Scientist: The target is 40S ribosomal protein S12 from Pentapetalae.

Target sequence: MSGEGPVVAETPAPAALGEPMDIMTALQLVLKKSLAHGGLVRGLHEGAKAIEKHAAQLCVLAEDCNQPDYLKLVKALCADHNVNLITVPSAKTLGEWAGLCKIDSEGKARKVVGASCVVVKDFGEESEGLHIVQEYVKSH

Starting minibinder sequence: QSLEEALERYAGTDSAALAIALIEFIATEDDPSKVIRVFEKVQKRSRFSPSVAKVFFDLLKEWISRQ

Modelled complex:
Amino acid sequence: MSGEGPVVAETPAPAALGEPMDIMTALQLVLKKSLAHGGLVRGLHEGAKAIEKHAAQLCVLAEDCNQPDYLKLVKALCADHNVNLITVPSAKTLGEWAGLCKIDSEGKARKVVGASCVVVKDFGEESEGLHIVQEYVKSH
Amino acid sequence: QSLEEALERYAGTDSAALAIALIEFIATEDDPSKVIRVFEKVQKRSRFSPSVAKVFFDLLKEWISRQ
């Protein structure tokens, strides 16, 4: 036992070697904290509205969306409204990170619903993951 | 009638909501005359940014090319 709190599904291990938590692990933690804080918007329609209303701090898109025109639209909206954007490979993974799943008694994610678009309105508590994501979007 | 009601719903709306509705319409519509007419009405009734307008132009162009 490494001093972790309650068991959570698919929780990434803390970065053991200091600085280089990888960007996907950092993103997962950022989304988890935003969800817990009530600052996470899930879905294309609600995400697009948040971007247009200048309420979005970060937009996350899944590259495996079966309608690539949605991706083109959201990318254009982010550019127009100066919203930072990160893409991830899988809508299933993004849905799990955004809490669109059931957590069973063993702490595993079940019934994952994919999400093509997730928007952070409020990051919640600062974290090393947040700093990594923020540095990532500056350089990319 | 149903099409006209959808266009009225989106008239004066923010460009993102209209753009999403148009993408969904294009995914299900096969009639080129109707598609072009809808695009023209949306273009006249909305104020798309250059970036969003380019998404629409590319969407229409790709749709036409696959007909």

Colleague: The structures and binding effects we discuss are all computed predictions; none is a measurement.

Scientist: The first variant combines A19Y, L59R and E62K. Binder A19, in helix 2, rests on target L73. In helix 4, L59 meets target D69 and E62 grazes target K72. I suggest this combination would impair recognition. True?

Colleague: True, predicted recognition is badly impaired, with no reliable binding pose. The three replacements arrive together, so none can be singled out.

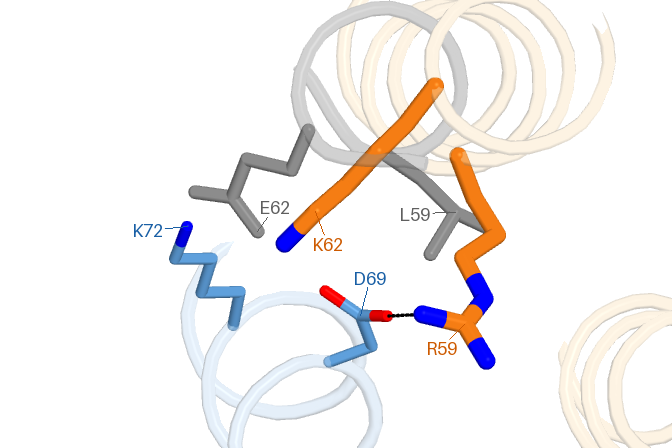
L59R and E62K near target D69 and K72, with old side chains gray, new ones orange and target residues blue. In every panel, a dashed line is a polar contact in that particular model; some don't hold up in repeat predictions, and the text doesn't count them.

Scientist: Binder I20, in helix 2, lies against target L44 and H45. Does I20R favour or disfavour binding?

Colleague: It strongly disfavours predicted binding, and the complex becomes uncertain. A long, charged arginine probably suits this partly hydrophobic patch poorly.

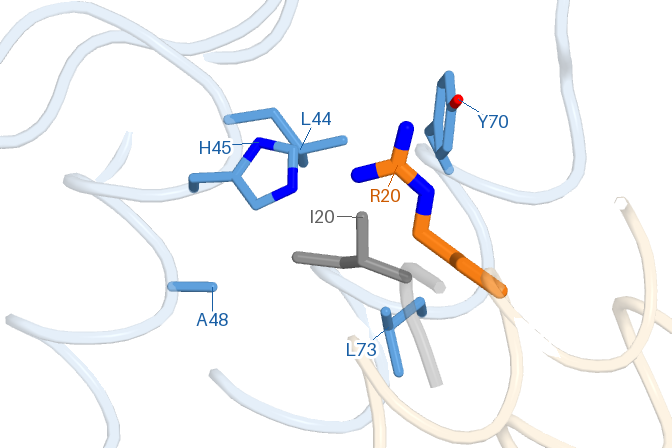
I20R laid onto the earlier design's pose, with target L44, H45, A48, Y70 and L73.

Scientist: Does L59F, replacing the leucine against target D69, make this a weaker binder?

Colleague: Yes, it is predicted to be weaker, with no dependable pose. Phenylalanine is also hydrophobic, so its larger, rigid ring may be the difficulty.

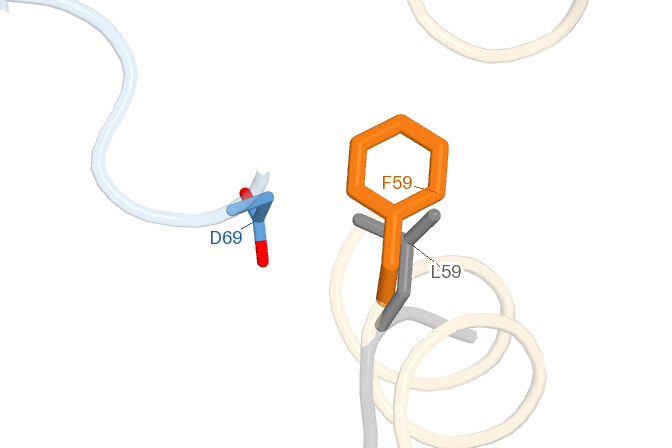
L59F beside target D69.

Scientist: Next come D14L, A19E and I20V. Binder D14 is in a loop near the like-charged target E52, while A19 touches target L73 and I20 touches target L44 and H45. Which way does affinity move?

Colleague: Sharply downward in the prediction, which cannot place the binder with confidence. Putting a charge beside L73 or shortening I20 could outweigh any relief from repulsion, but these effects aren't separated.

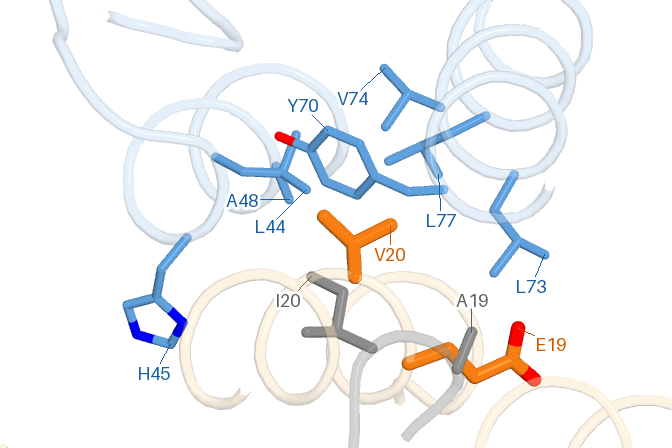
I20V and A19E among target L44, H45, Y70, L73 and L77.

Scientist: Binder S51, in helix 4, hydrogen-bonds to target D80. What is the expected outcome of S51E relative to the running best?

Colleague: Binding is likely impaired, and no clear pose emerges. Glutamate would trade a hydrogen-bond donor for a negative charge, which D80 presumably repels.

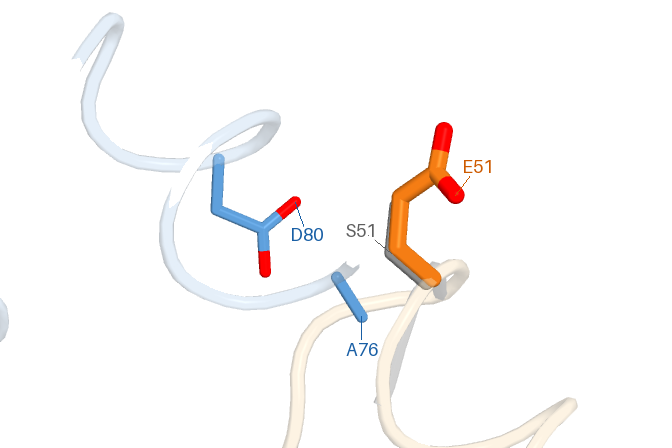
S51E near target A76 and D80.

Scientist: Now take E62K alone, at the binder glutamate that brushes target K72. Would it be true to say recognition suffers?

Colleague: No, predicted recognition stays about steady, so we keep the starting design. The lysine forms a salt bridge with target D69 but sits near the positive K72, and binder A16 loses its packing on target E52. The gain and the costs may cancel.

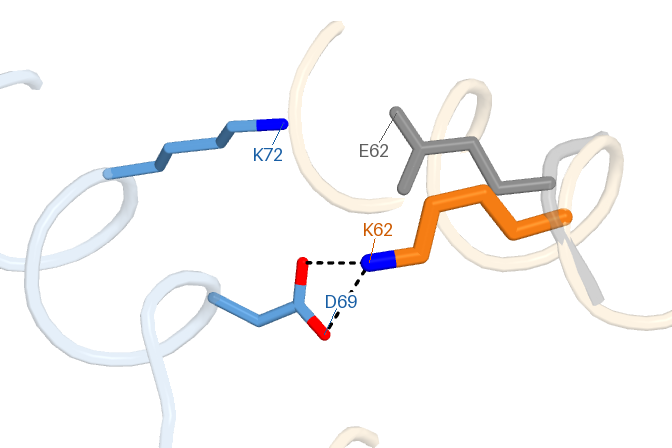
E62K with target D69 and K72.

Scientist: L59Y replaces the binder leucine that meets target D69. Is that favourable or unfavourable for binding?

Colleague: Very unfavourable, by prediction, and the binder's placement is unresolved. Tyrosine's hydroxyl could in principle bond to aspartate, but as with phenylalanine, the ring may fit poorly.

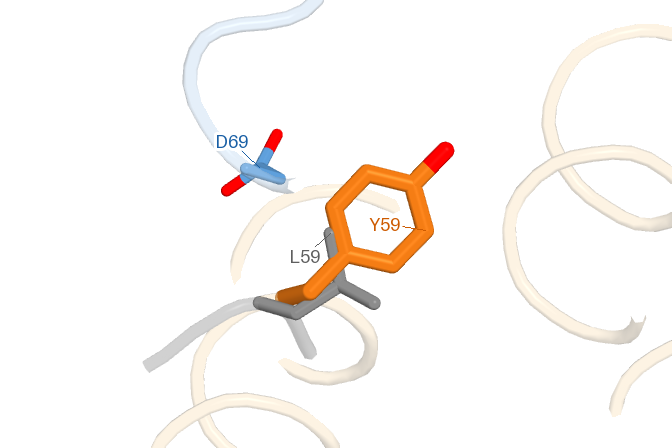
L59Y beside target D69.

Scientist: Binder A16, in helix 2, nestles against target A48 and E52, with a backbone hydrogen bond to E52. Does A16E weaken binding?

Colleague: Yes, predicted binding is much weaker, without a trustworthy pose. Glutamate probably crowds this close contact while bringing a like charge toward E52.

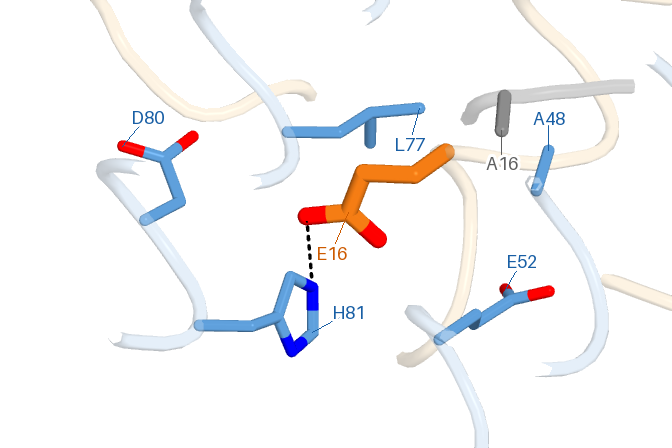
A16E among target A48, E52, L77, D80 and H81.

Scientist: In which direction does L59N, again at the leucine touching target D69, take affinity?

Colleague: Steeply downward in the model, with no settled complex. Asparagine is close to leucine in size but polar. Taken with the aromatic variants, this suggests that both leucine's shape and its hydrophobicity matter, possibly also for the binder's own fold.

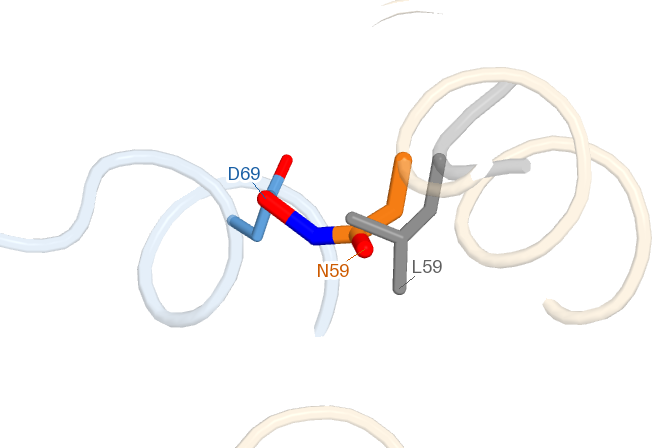
L59N beside target D69.

Scientist: Binder A17, in helix 2, has no consistent contact with the target. What should we expect from A17L against the running best?

Colleague: Binding is likely improved, and this variant becomes the running best. Leucine reaches target H45 and K49. It probably adds contact by covering the histidine ring and the hydrocarbon part of the lysine, which alanine is too short to reach.

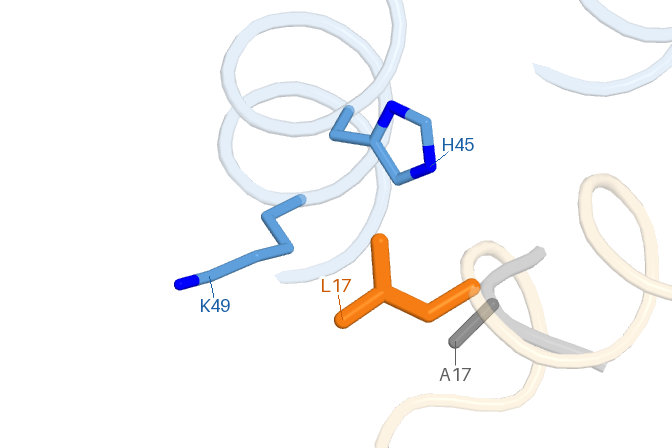
A17L with target H45 and K49.

Scientist: With A17L carried forward, S51H replaces the serine bonded to target D80. Suppose I say it impairs recognition. True?

Colleague: Not true; predicted recognition is about the same, and S51 stays. Histidine hydrogen-bonds to D80, also through the backbone, and leans on target A76, A79 and D80. Binder S49 gains packing on D80, and binder V52 on target A76 and L77. The contacts don't explain why this brings no advantage.

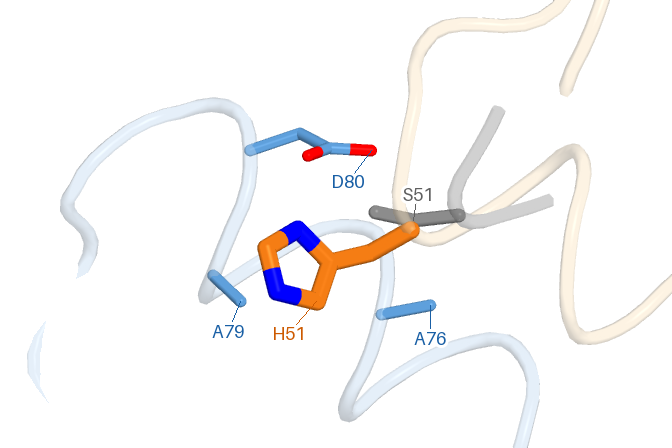
S51H with target A76, A79 and D80.

Scientist: Consider A16L, E24D and L59Y together. Binder A16 now touches target A48, E52 and L77. E24, in helix 2, packs against and hydrogen-bonds to target Y70, and L59 skims target D69. Do they help or hinder binding?

Colleague: They greatly hinder predicted binding. Binder L16 contacts target A48, L73, V74 and L77 and keeps the backbone bond to E52. D24 keeps only the hydrogen bond to Y70, and Y59 rests on D69. Some contacts appear elsewhere, but binder L17, I20 and I23 lose their packing on target K49, H45 and Q67, respectively. Helix 2 may be displaced, though L59Y is also harmful alone, so we cannot pin this on A16L.

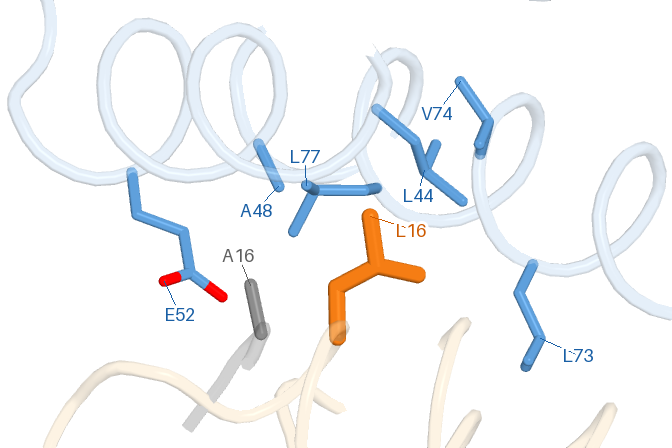
A16L among target L44, A48, E52, L73, V74 and L77.

Scientist: Does S51D, at the serine hydrogen-bonded to target D80, give a weaker binder?

Colleague: Yes, the prediction is weaker binding. Aspartate touches target A76 and D80 but loses the hydrogen bond and sets two negative charges close together. Both acids fare poorly here while histidine is tolerated, which points to charge more than size.

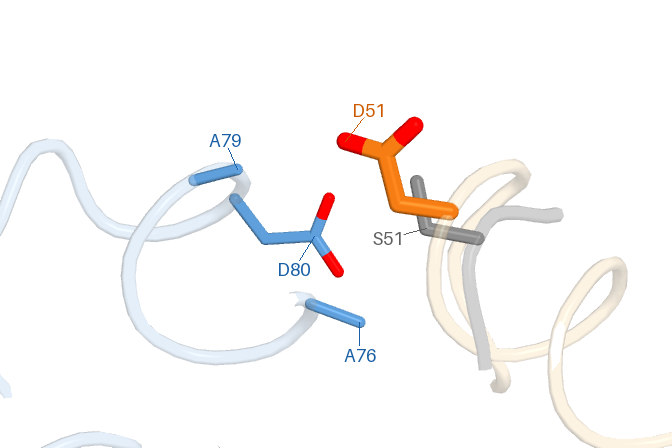
S51D with target A76, A79 and D80.

Scientist: The next variant has S49P, S51N and V55S. Binder S49, in a loop, and S51 both hydrogen-bond to target D80, and V55, in helix 4, lies against target K72. Where does affinity go?

Colleague: Computed affinity goes down. P49 touches D80 without the hydrogen bond, while N51 bonds to D80 and contacts target A76 and A79. Binder V52 gains contacts with target A76, L77 and D80, but S55 only grazes K72, L73 and A76. Losing valine's packing or serine 49's bond might be responsible; this variant cannot tell us.

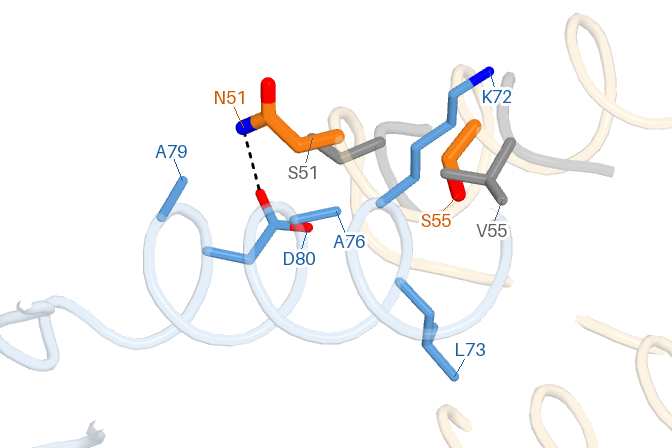
S51N and V55S with target K72, L73, A76, A79 and D80.

Scientist: How is V55E, replacing the valine against target K72, expected to compare with the running best?

Colleague: Binding is likely to be severely impaired, and the pose is left in doubt. A salt bridge with lysine might seem attractive, but valine probably serves to cover that lysine's hydrocarbon stem, next to the nonpolar target L73.

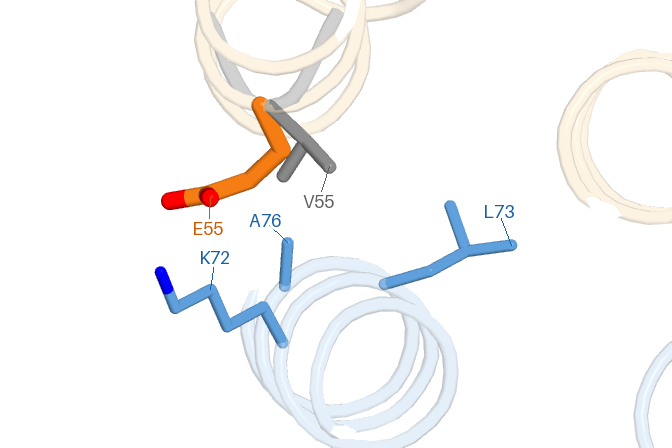
V55E near target K72, L73 and A76.

Scientist: Binder A19 sits against target L73. True or false: A19L would impair recognition?

Colleague: False; predicted recognition improves greatly, making this the running best. L19 still contacts L73, and its larger hydrophobic surface probably fits there more fully. Binder I20 also reaches L73, L17 reaches target A48, and Q1 hydrogen-bonds to target H45. Meanwhile binder A16 loses A48, I23 loses L73 and E24 loses its bond to target Y70, so the interface seems to resettle.

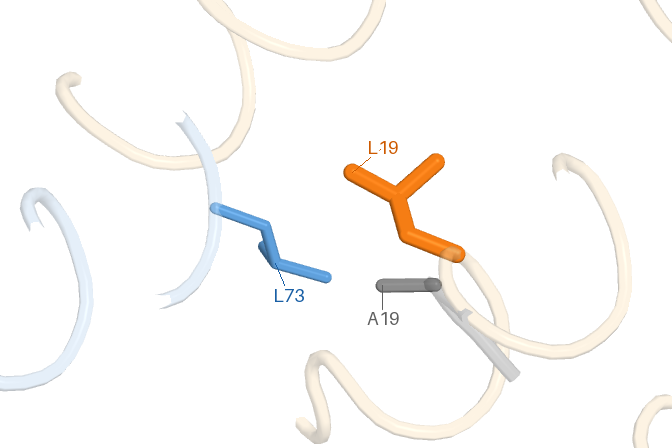
A19L against target L73.

Scientist: On top of A17L and A19L come I23L, I36R and V55A. Binder I23, in helix 2, contacts target Q67, D69 and Y70. I36, in helix 3, has no regular target contact, and V55 meets target K72 and L73. Is this set favourable for binding?

Colleague: It is strongly unfavourable in the prediction, which gives no credible pose. I23L reshapes a contact, V55A shrinks another, and I36R might disturb the binder's fold. Any of them could contribute.

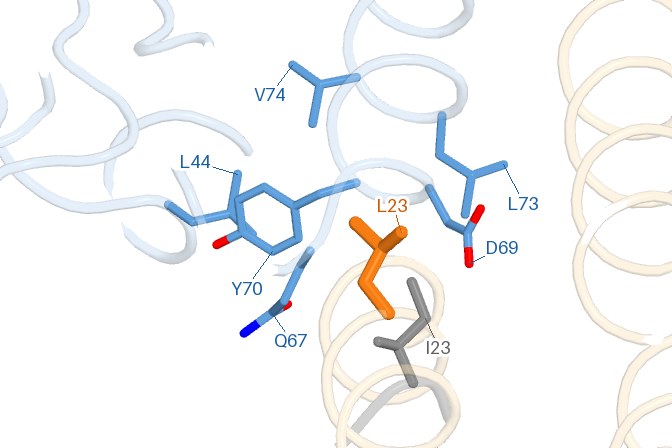
I23L among target L44, Q67, D69, Y70 and L73.

Scientist: Take E24R, S49G and E62D. Binder E24 now just brushes target Y70, and S49 hydrogen-bonds to target D80. E62 forms a salt bridge with target K72 near the like-charged D69. Does this variant bind more weakly?

Colleague: No, it is predicted to bind more strongly and becomes the running best. R24 lightly touches target H45 and Y70, G49 gives up the bond to D80, and D62 keeps glutamate's attraction and repulsion. Binder S15 gains a backbone hydrogen bond to target E52, though D14 comes near that like charge, and I23 regains L73. The recent contacts of Q1 with H45, L17 with A48 and I20 with L73 disappear. These shifts don't clearly explain the gain, and no single replacement can take the credit.

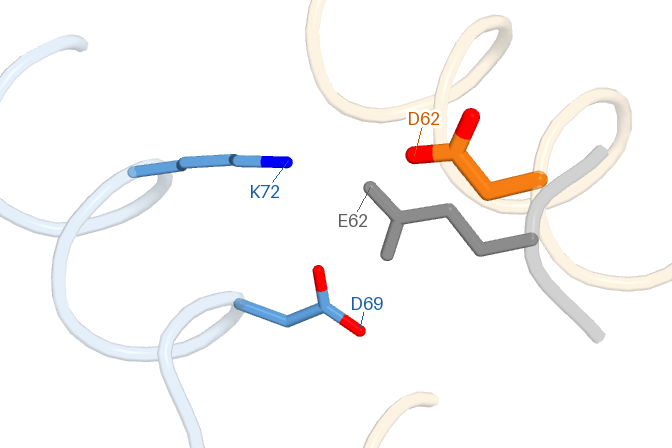
E62D with target D69 and K72.

Scientist: Which design is best overall?

Colleague: That last variant, carrying A17L, A19L, E24R, S49G and E62D. Its interface is confidently modelled, and its predicted binding is far better than the starting design's.

Final sequence: QSLEEALERYAGTDSALLLIALIRFIATEDDPSKVIRVFEKVQKRSRFGPSVAKVFFDLLKDWISRQ

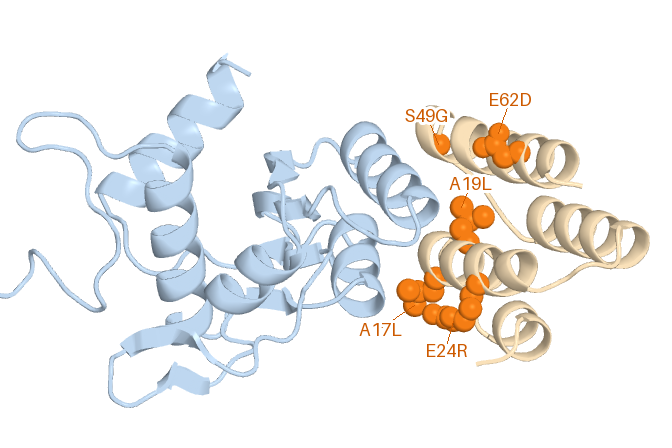
The final complex, with the target pale blue, the binder pale orange and side chains that differ from the start as orange spheres.

Scientist: So what does this target want from a binder?

Colleague: The predictions favour hydrophobic, non-aromatic side chains along binder helices 2 and 4. In helix 2, that means L17 against target H45 and K49, L19 against L73, I20 against L44 and H45, and I23 against Q67, D69, Y70 and L73. Alanine suits position 16, whose backbone joins that of S15 in bonding to target E52.

In helix 4, they favour keeping V52 against target A76 and L77, V55 against K72 and L59 against D69. Position 51 suits a hydrogen-bond donor for target D80, such as serine or histidine, while position 62, near target D69 and K72, tolerates either charge.

They disfavour acids at binder positions 16, 51 and 55, arginine at 20, and aromatics or asparagine at 59. Even beside charged target residues, a well-fitted hydrophobic side chain often looks better than a possible polar bond.